# Side-chain swaps in an antibody against dihydrofolate reductase

The surface of dihydrofolate reductase covered by this antibody Fv was largely acidic. It ran from a short helix, along strands mixing glutamates with hydrophobic side chains, into an aspartate-rich loop. All structures and binding effects here were predicted by a model, and none is an experimental result.

Target sequence: MVELVSVAAVADNGVIGDDGELPWPSIPEDKRQYRDRTADHPVILGRTTFESMLDDLPGSAQIVLSRSVDSVEVDSARVAADVDEAVAIAESLDADTAYVIGGGAIYELFQPHVDRMALSRVHGEYEGDTTYPDWDEADWELIESTEYDRFTLEEWVRVDGEDDAEDADDPDDLTGAS

Starting antibody: VH: QVQLQESGPGLVKPSETLSLTCTVSGFPVNKRLRHWVRQAPGKGLEWLGVINIYGGTHYNTPFTSRLTISVDTSKNQFSLKLSSVTAADTAVYYCARSRASAFDHWGQGTLVTVSS VL: EIVLTQSPDFQSVTPKEKVTITCRASQSVYSYLHWYQQKPDQSPKLLIKHATTLESGIPSRFSGSGSGTDFTLTINSLEAEDAATYYCQQNRRYPFTFGQGTKLEIK

This is the structural model for those sequences.
Amino acid sequence: MVELVSVAAVADNGVIGDDGELPWPSIPEDKRQYRDRTADHPVILGRTTFESMLDDLPGSAQIVLSRSVDSVEVDSARVAADVDEAVAIAESLDADTAYVIGGGAIYELFQPHVDRMALSRVHGEYEGDTTYPDWDEADWELIESTEYDRFTLEEWVRVDGEDDAEDADDPDDLTGAS
Amino acid sequence: QVQLQESGPGLVKPSETLSLTCTVSGFPVNKRLRHWVRQAPGKGLEWLGVINIYGGTHYNTPFTSRLTISVDTSKNQFSLKLSSVTAADTAVYYCARSRASAFDHWGQGTLVTVSS
Amino acid sequence: EIVLTQSPDFQSVTPKEKVTITCRASQSVYSYLHWYQQKPDQSPKLLIKHATTLESGIPSRFSGSGSGTDFTLTINSLEAEDAATYYCQQNRRYPFTFGQGTKLEIK
Repeated sequence: MVELVSVAAVADNGVIGDDGELPWPSIPEDKRQYRDRTADHPVILGRTTFESMLDDLPGSAQIVLSRSVDSVEVDSARVAADVDEAVAIAESLDADTAYVIGGGAIYELFQPHVDRMALSRVHGEYEGDTTYPDWDEADWELIESTEYDRFTLEEWVRVDGEDDAEDADDPDDLTGAS
Repeated sequence: QVQLQESGPGLVKPSETLSLTCTVSGFPVNKRLRHWVRQAPGKGLEWLGVINIYGGTHYNTPFTSRLTISVDTSKNQFSLKLSSVTAADTAVYYCARSRASAFDHWGQGTLVTVSS
Repeated sequence: EIVLTQSPDFQSVTPKEKVTITCRASQSVYSYLHWYQQKPDQSPKLLIKHATTLESGIPSRFSGSGSGTDFTLTINSLEAEDAATYYCQQNRRYPFTFGQGTKLEIK
């Protein structure tokens, strides 16, 4: 099973974009973190985002969401029509993890399916026309937080629906695991 | 039935290490975030730190050099060590688990007194 | 570090009254704010999670509201058993922090 992870930079007010661009001045530390995280993994992105990055494509492969085209003119790229096809392509590449990198419509489409979120919380509020999708706090837990000068990098994991494990007689996952 | 129970010495000498263990039942110890919280007599609650499901830890700022939280999955336990204690560390110590960040289950608490 | 400031620190209240306790955060915590009740010599008990969601088993006279920096815990028609200290707590950013507490006593 491929683990799906959304990677986004999000202002304090939820904004991720304005007129197709980031609303804040460049944040080199966040760009490096993002590129390092995705470097050896396929990325899942919208066609508009893909076309904006043609000079320096992220990830080991690009899984481009589009219902209007069947292929693109880039050897490392694949086209998927929906979430299921995007996951199938990631599996065919033998990936353990695929990173969802936007834009806004793609974050929205994948939100019900992602297992983790790596959010760069850009300090401050910004005006913009695109926001990161809402999520239910009951479904997510903050597991890591790292402070940088202009952003806080947060790792969130989806909380499964099971609240309590049964009082286990001999739970296998308790032996020898670190 | 989710339960958490603190155990450890109730008296610790100044400059020594306070050591507590939380024994959990009703869930595998590595399936939820686990926290330590303390409360000095007559005072409010103070979050000390957490160990996450991957073994990563975060500690409250005053404790970063003195606090260690660890887990023993074979015993379904997690532990707190606070080094170089002073009288200011006298408190009731609680272990707690969180689910979706809310502390939904707490131990009964154990008083630790730091005194000569 | 996000500081949570509760108001009031202490309130003497009459049964059946509506009671309001506020929590103000020094920076936005969105809805990552929770409320706990602690009776004398007892562990804290979760009342409200994520600002507004009532924890299972908690009486419906308790409610929470707010987002961002300003939050309120409301007790509609106070009962004698509600005499306790109430804490807000945020988990938006490490280190996690608690408010200083609000003690309610029955007149």

Antibody residues are marked HC (heavy chain) or LC (light chain), and unmarked residues belong to the target. Numbering is sequential along each chain. Each round altered the parent sequence, meaning the best design up to that point.

## Round 1: LC R92W

Relative to the parent sequence, LC R92W gave a poorer predicted binder. In CDR-L3, LC Arg92 had formed a salt bridge with Glu154, despite sitting near the positive Arg121. The tryptophan variant could not be placed reliably, but the lost charge pair may have mattered more than any relief from repulsion.

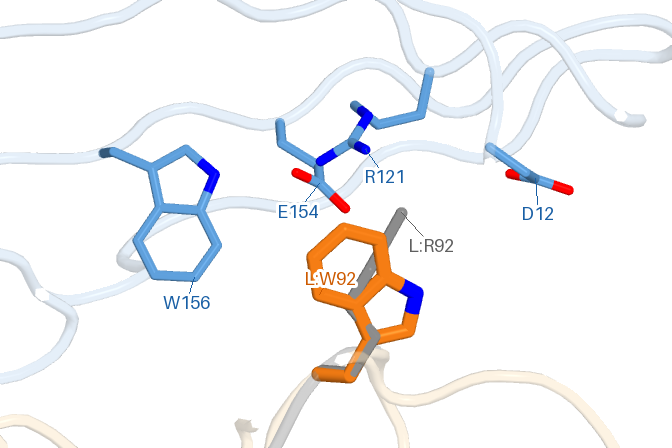
LC R92W is laid onto the parent's pose near target Asp12, Arg121, Glu154 and Trp156, with the old side chain gray, the new one orange and target residues blue. Throughout, dashed lines are the polar contacts of just the one model drawn; a bond that most other predictions lack is treated as absent in the text.

## Round 2: HC L33N

HC L33N was predicted to bind far more tightly and became the parent sequence. In CDR-H1, leucine had rested against Glu141 and Ile143. Asparagine kept the Glu141 contact and hydrogen-bonded to the backbone of Leu142. An amide of similar size probably suited this spot because it could pair with an exposed strand backbone, which leucine's side chain cannot do.

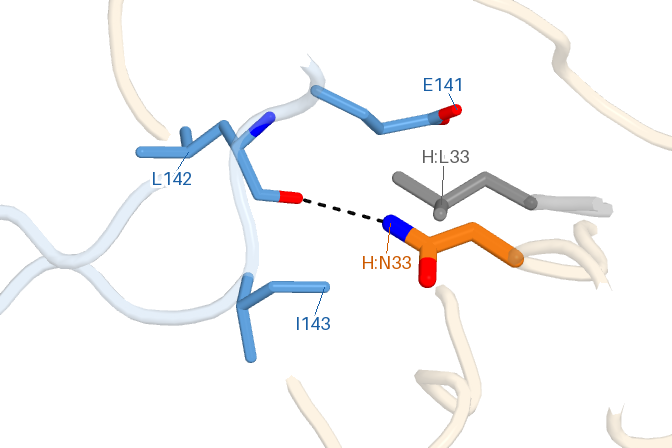
HC L33N is shown beside target Glu141, Leu142 and Ile143.

## Round 3: LC N91S

With LC N91S in place, the antibody outperformed the parent sequence in the prediction, and the swap was kept. Both side chains at this CDR-L3 position only grazed Leu142 and Trp156. Nearby, the backbone of LC Tyr94 gained a hydrogen bond to Ser145, so the smaller residue may have let the loop settle differently.

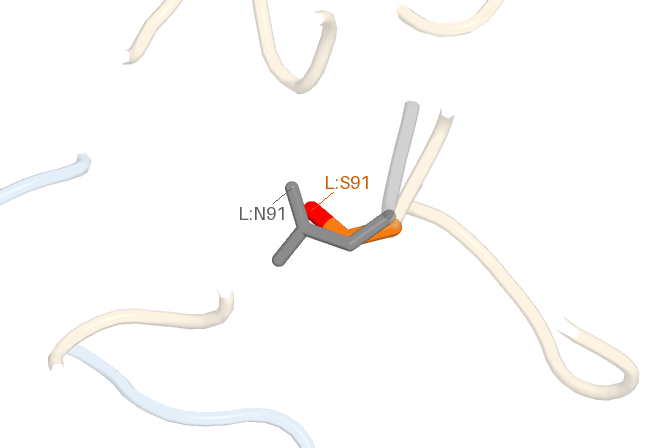
LC N91S is shown with no target residue close enough to draw.

## Round 4: LC Y32W/H50F

LC Y32W/H50F seemed to strongly disfavor complex formation in the model. LC Tyr32 in CDR-L1 had lain against Glu137 and Trp156, and LC His50 in CDR-L2 against Glu137 and Ala138. No dependable arrangement emerged for the variant. Larger rings may have crowded the target's helix, though neither swap could be blamed individually.

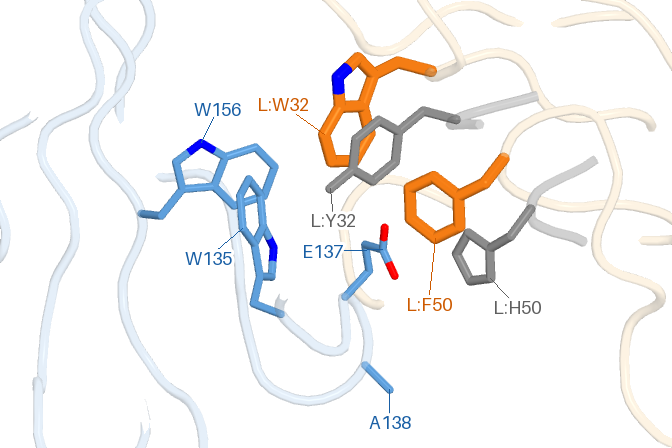
LC Y32W/H50F is shown with target Trp135, Glu137, Ala138 and Trp156.

## Round 5: LC Y30S

Per the model, LC Y30S probably left affinity about the same, and it was not kept. The CDR-L1 tyrosine had hydrogen-bonded to Arg121 and the Asp12 backbone, whereas serine merely brushed Glu137. Elsewhere, LC Arg93 gained a salt bridge to Glu147 and LC Tyr94 lost its bond to Ser145. Either the lost bonds were worth little or the new bridge offset them.

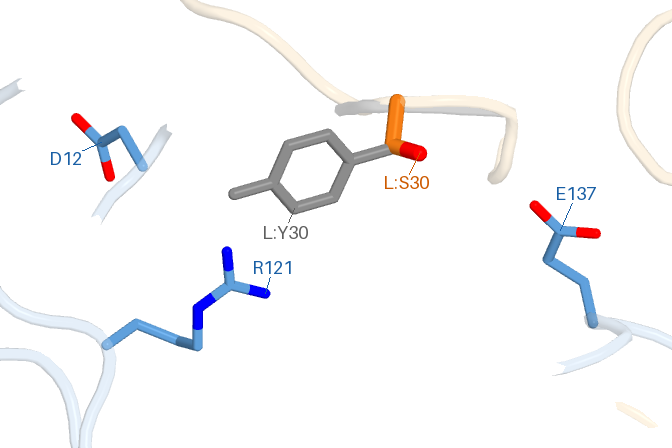
LC Y30S is shown near target Asp12, Arg121 and Glu137.

## Round 6: HC K31Y/I53V

Relative to the parent sequence, HC K31Y/I53V made a far poorer predicted binder. HC Lys31 in CDR-H1 had skimmed Asp160 and Glu162, while HC Ile53 in CDR-H2 leaned on Val157. The variant's position was uncertain. Removing a positive charge beside the acidic loop, shortening a hydrophobic contact, or both could have been responsible.

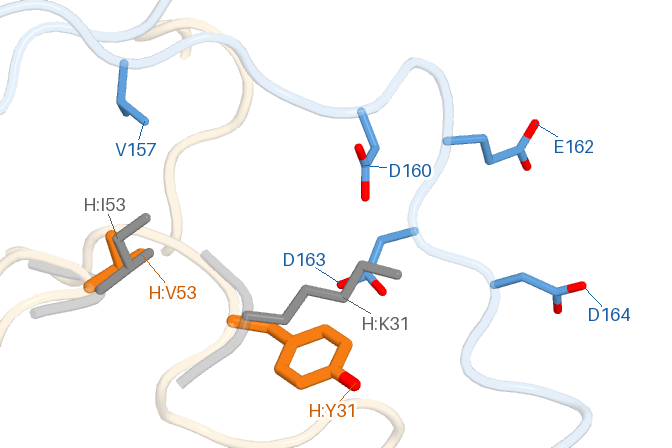
HC K31Y/I53V is shown with target Val157, Asp160, Glu162, Asp163 and Asp164.

## Round 7: HC Y54D/R97K

HC Y54D/R97K was predicted to bind far more loosely than the parent sequence. HC Tyr54 in CDR-H2 had covered Ile143, and HC Arg97 in CDR-H3 had formed salt bridges with Asp164 and Glu166. No trustworthy complex resulted. Aspartate seemed an awkward partner for a hydrophobic spot on an acidic surface, but this round could not separate the swaps.

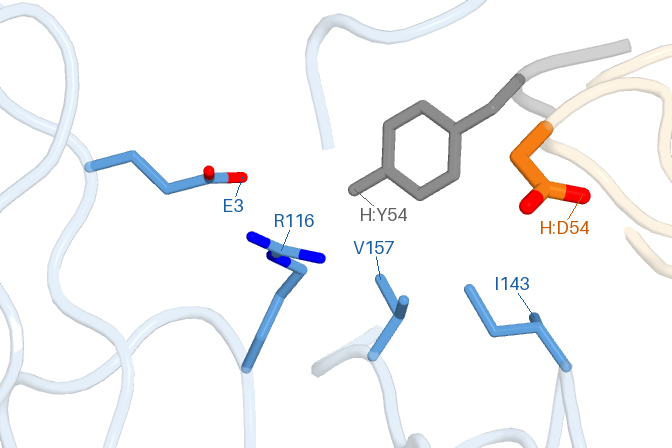
HC Y54D is shown near target Glu3, Arg116, Ile143 and Val157.

## Round 8: HC Y54H

With HC Y54H alone, the antibody fell far short of the parent sequence in the prediction. The model could no longer place it with confidence. Histidine is smaller and more polar than tyrosine, as is aspartate, which suggested that Ile143 needed the cover of a broad, mostly nonpolar ring.

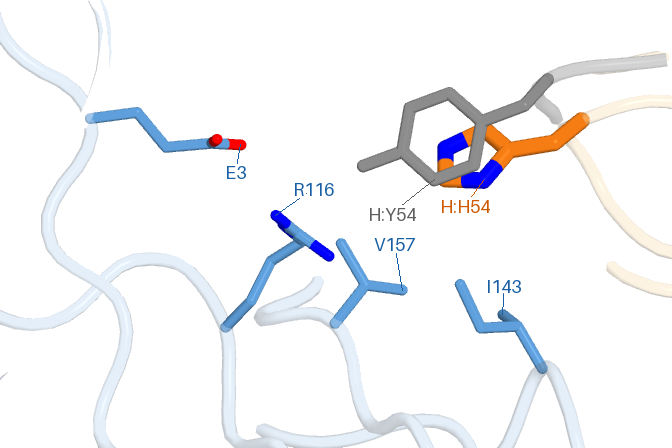
HC Y54H is shown near target Glu3, Arg116, Ile143 and Val157.

## Round 9: LC Y30F/Y94A

LC Y30F/Y94A appeared to make the modelled complex much less favorable. LC Tyr30 had bonded to Asp12 and Arg121. In CDR-L3, LC Tyr94 had lain across Leu142 and Glu144 and bonded to the Leu142 backbone. The variant had no reliable binding position. Since serine had been tolerated at LC position 30, losing the LC Tyr94 ring was the likelier cause.

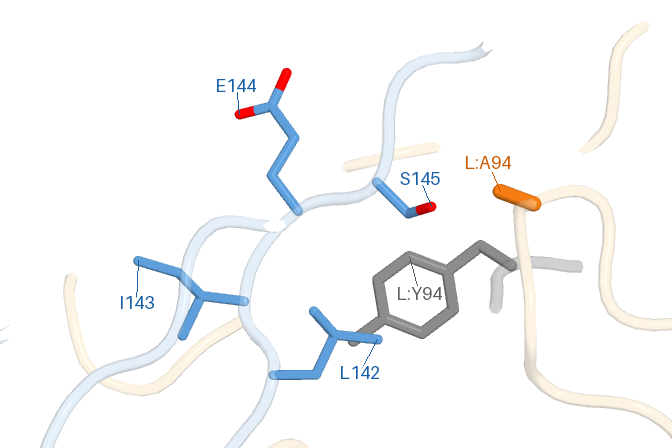
LC Y94A is shown beside target Leu142, Ile143, Glu144 and Ser145.

## Round 10: LC R93L

Per the model, LC R93L probably lowered affinity, so the parent sequence stood. Leucine preserved this CDR-L3 position's contact with Thr152 but could not reproduce arginine's salt bridge to Glu154. HC Arg99 also lost contact with Val159. A new bond from LC Tyr30 to Asp12 and the separation of LC Arg92 from Arg121 apparently did not compensate.

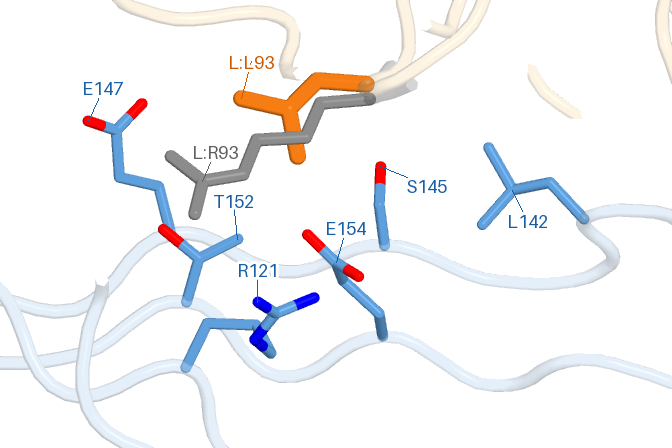
LC R93L is shown with target residues including Glu147, Thr152 and Glu154.

## Round 11: HC R97K/LC Y32F

HC R97K/LC Y32F made a better predicted binder than the parent sequence, and both swaps were carried forward. The lysine paired with Asp163, replacing arginine's bridges to Asp164 and Glu166. The phenylalanine retained tyrosine's contacts with Glu137 and Trp156 and also met Trp135, a plausible setting for a less polar ring.

HC Ser101 gained a hydrogen bond to Glu141, although HC Asp104 now sat near the like-charged Asp163. Neither swap could take sole credit, but lysine's acceptance here pointed toward HC Y54D as the trouble in round 7.

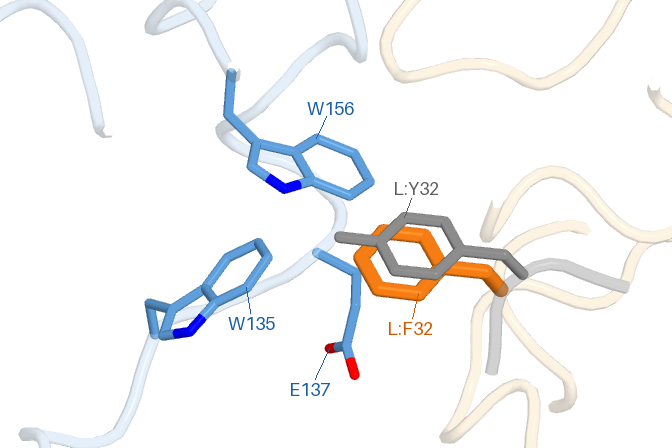
LC Y32F is shown with target Trp135, Glu137 and Trp156.

## Round 12: LC Y30G/Y94F

LC Y30G/Y94F was computed to bind more tightly and became the parent sequence. Glycine gave up the bonds to Asp12 and Arg121. Phenylalanine stayed against Leu142 and Glu144 without tyrosine's hydrogen bonds. HC Lys31 gained a bond to the Glu162 backbone, while HC His58, HC Ser101 and LC Arg93 each lost an interaction.

These contacts did not readily explain the gain. Set beside round 9, however, the result suggested that the ring at LC position 94 mattered more than its hydroxyl.

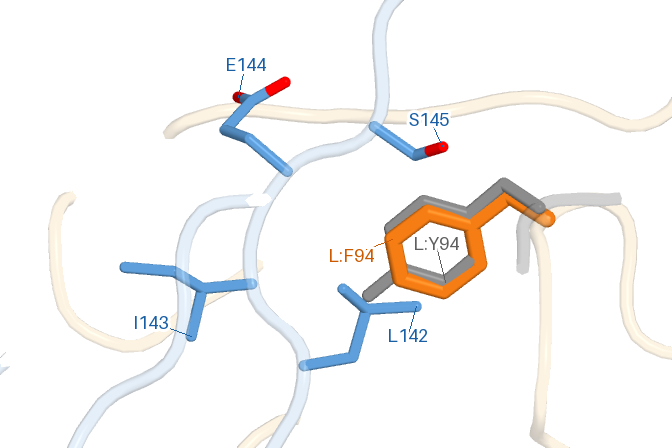
LC Y94F is shown beside target Leu142, Ile143, Glu144 and Ser145.

## Round 13: HC N30S

With HC N30S in place, the antibody roughly matched the parent sequence in the prediction, and the swap was dropped. The CDR-H1 asparagine had scarcely reached Leu174, and serine made no lasting contact, consistent with a peripheral position.

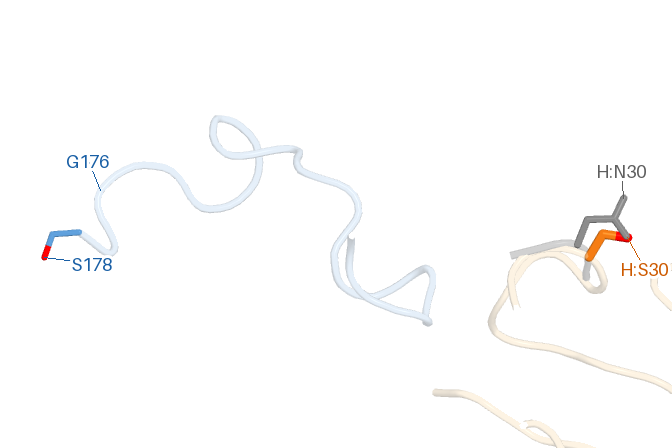
HC N30S is shown near target Gly176 and Ser178.

## Round 14: LC S31H

LC S31H seemed to leave modelled complex formation unaffected and was not retained. Serine in CDR-L1 had lightly touched Glu137, whereas histidine pressed against it and formed a hydrogen bond. That bond may only have repaid the cost of displacing water from the glutamate.

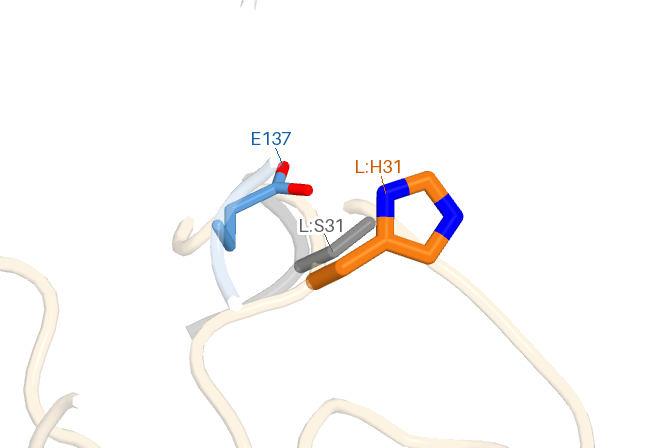
LC S31H is shown beside target Glu137.

## Round 15: HC S98T

Per the model, HC S98T probably did not alter affinity, so serine stayed. Both residues hydrogen-bonded from CDR-H3 to Glu141, suggesting that their shared hydroxyl was the useful part. Added contacts from HC Ile53 to Ile143 and from the LC Phe94 backbone to Ser145 brought no evident benefit.

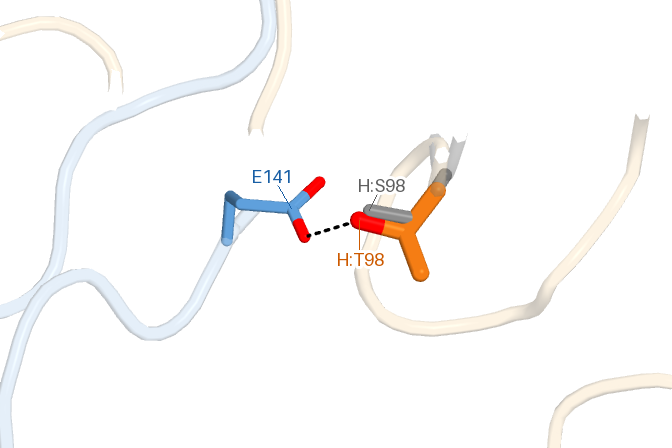
HC S98T is shown beside target Glu141.

## Round 16: LC S31E/R93K

LC S31E/R93K gave a predicted binder about equivalent to the parent sequence and was set aside. Glutamate put a negative charge near Glu137, which serine had only grazed. Lysine lost arginine's hydrogen bond to Thr152 and just brushed Leu142, while HC Lys31 lost its bond to Glu162. The contacts did not explain this tolerance, though keeping a positive charge at LC position 93 may have helped.

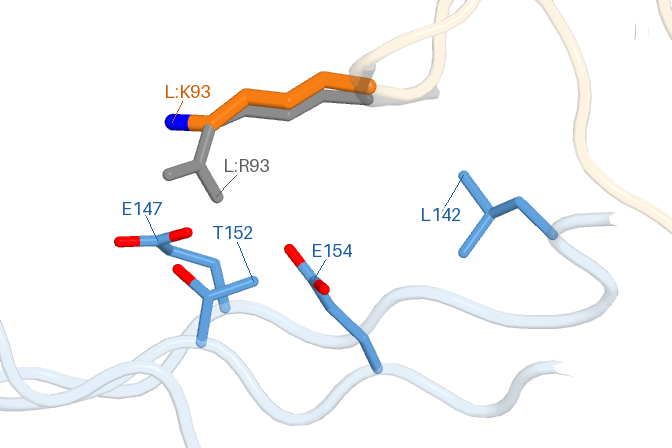
LC R93K is shown with target Leu142, Glu147, Thr152 and Glu154.

## Round 17: HC R32Y/N52L

HC R32Y/N52L was predicted to bind far more weakly than the parent sequence. HC Arg32 in CDR-H1 had bonded to the Asp160 and Gly161 backbone and formed a salt bridge with Asp163. HC Asn52 in CDR-H2 had bonded to the Ile143 backbone. The variant yielded no convincing complex. Tyrosine lacks the charge and leucine the amide, so either loss could have been decisive.

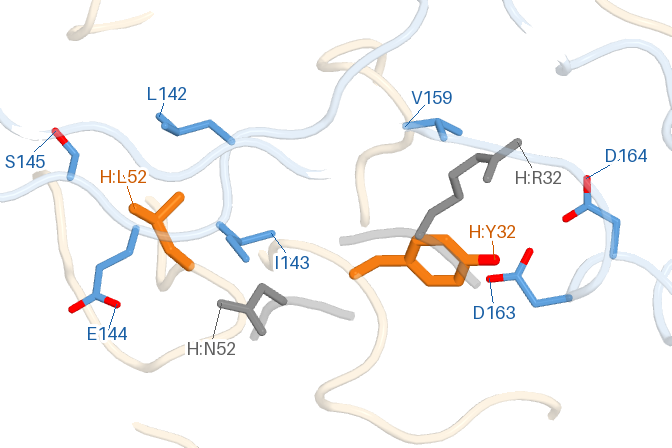
HC R32Y/N52L is shown with target residues including Ile143, Glu144, Val159 and Asp163.

## The resulting design

The best design came from round 12 and ranked far above the start in the predictions. It carried HC L33N/R97K and LC Y30G/Y32F/N91S/Y94F, and its interface was modelled with confidence.

Final antibody: VH: QVQLQESGPGLVKPSETLSLTCTVSGFPVNKRNRHWVRQAPGKGLEWLGVINIYGGTHYNTPFTSRLTISVDTSKNQFSLKLSSVTAADTAVYYCAKSRASAFDHWGQGTLVTVSS VL: EIVLTQSPDFQSVTPKEKVTITCRASQSVGSFLHWYQQKPDQSPKLLIKHATTLESGIPSRFSGSGSGTDFTLTINSLEAEDAATYYCQQSRRFPFTFGQGTKLEIK

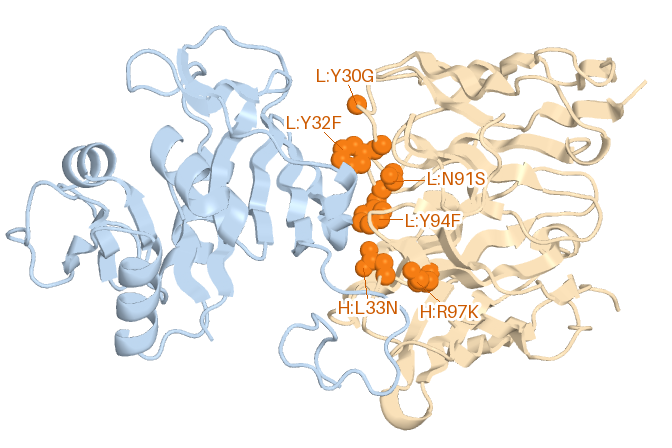
The whole final complex is shown with the target pale blue, the antibody pale orange and side chains that differ from the start as orange spheres.

## What this target wants from a binder

Along the strand from Glu141 to Glu144, the predictions favored small polar side chains flanked by aromatic rings. HC Asn33 and HC Asn52 bonded to the target backbone, with HC Asn33 giving the clearest isolated gain. Serine or threonine at HC position 98 supplied a hydroxyl for Glu141, while HC Tyr54 covered Ile143 and LC Phe94 covered Leu142.

Around the acidic patches, the favored design offered positive charge: HC Arg32, HC Lys97 and HC Arg99 at Asp163, LC Arg92 at Glu154, and a basic residue at LC position 93. It also placed LC Phe32 against Trp135 and Trp156 and kept a small serine at LC position 91. HC position 30 and LC positions 30 and 31 were forgiving.

The predictions argued against histidine at HC position 54 and against trading the CDR-L3 arginines for hydrophobic residues. With less certainty, because the swaps came in pairs, they also discouraged HC Y54D, HC K31Y/I53V, larger rings beside the helix, removing the ring at LC position 94, and giving up the backbone bonds of HC Arg32 and HC Asn52.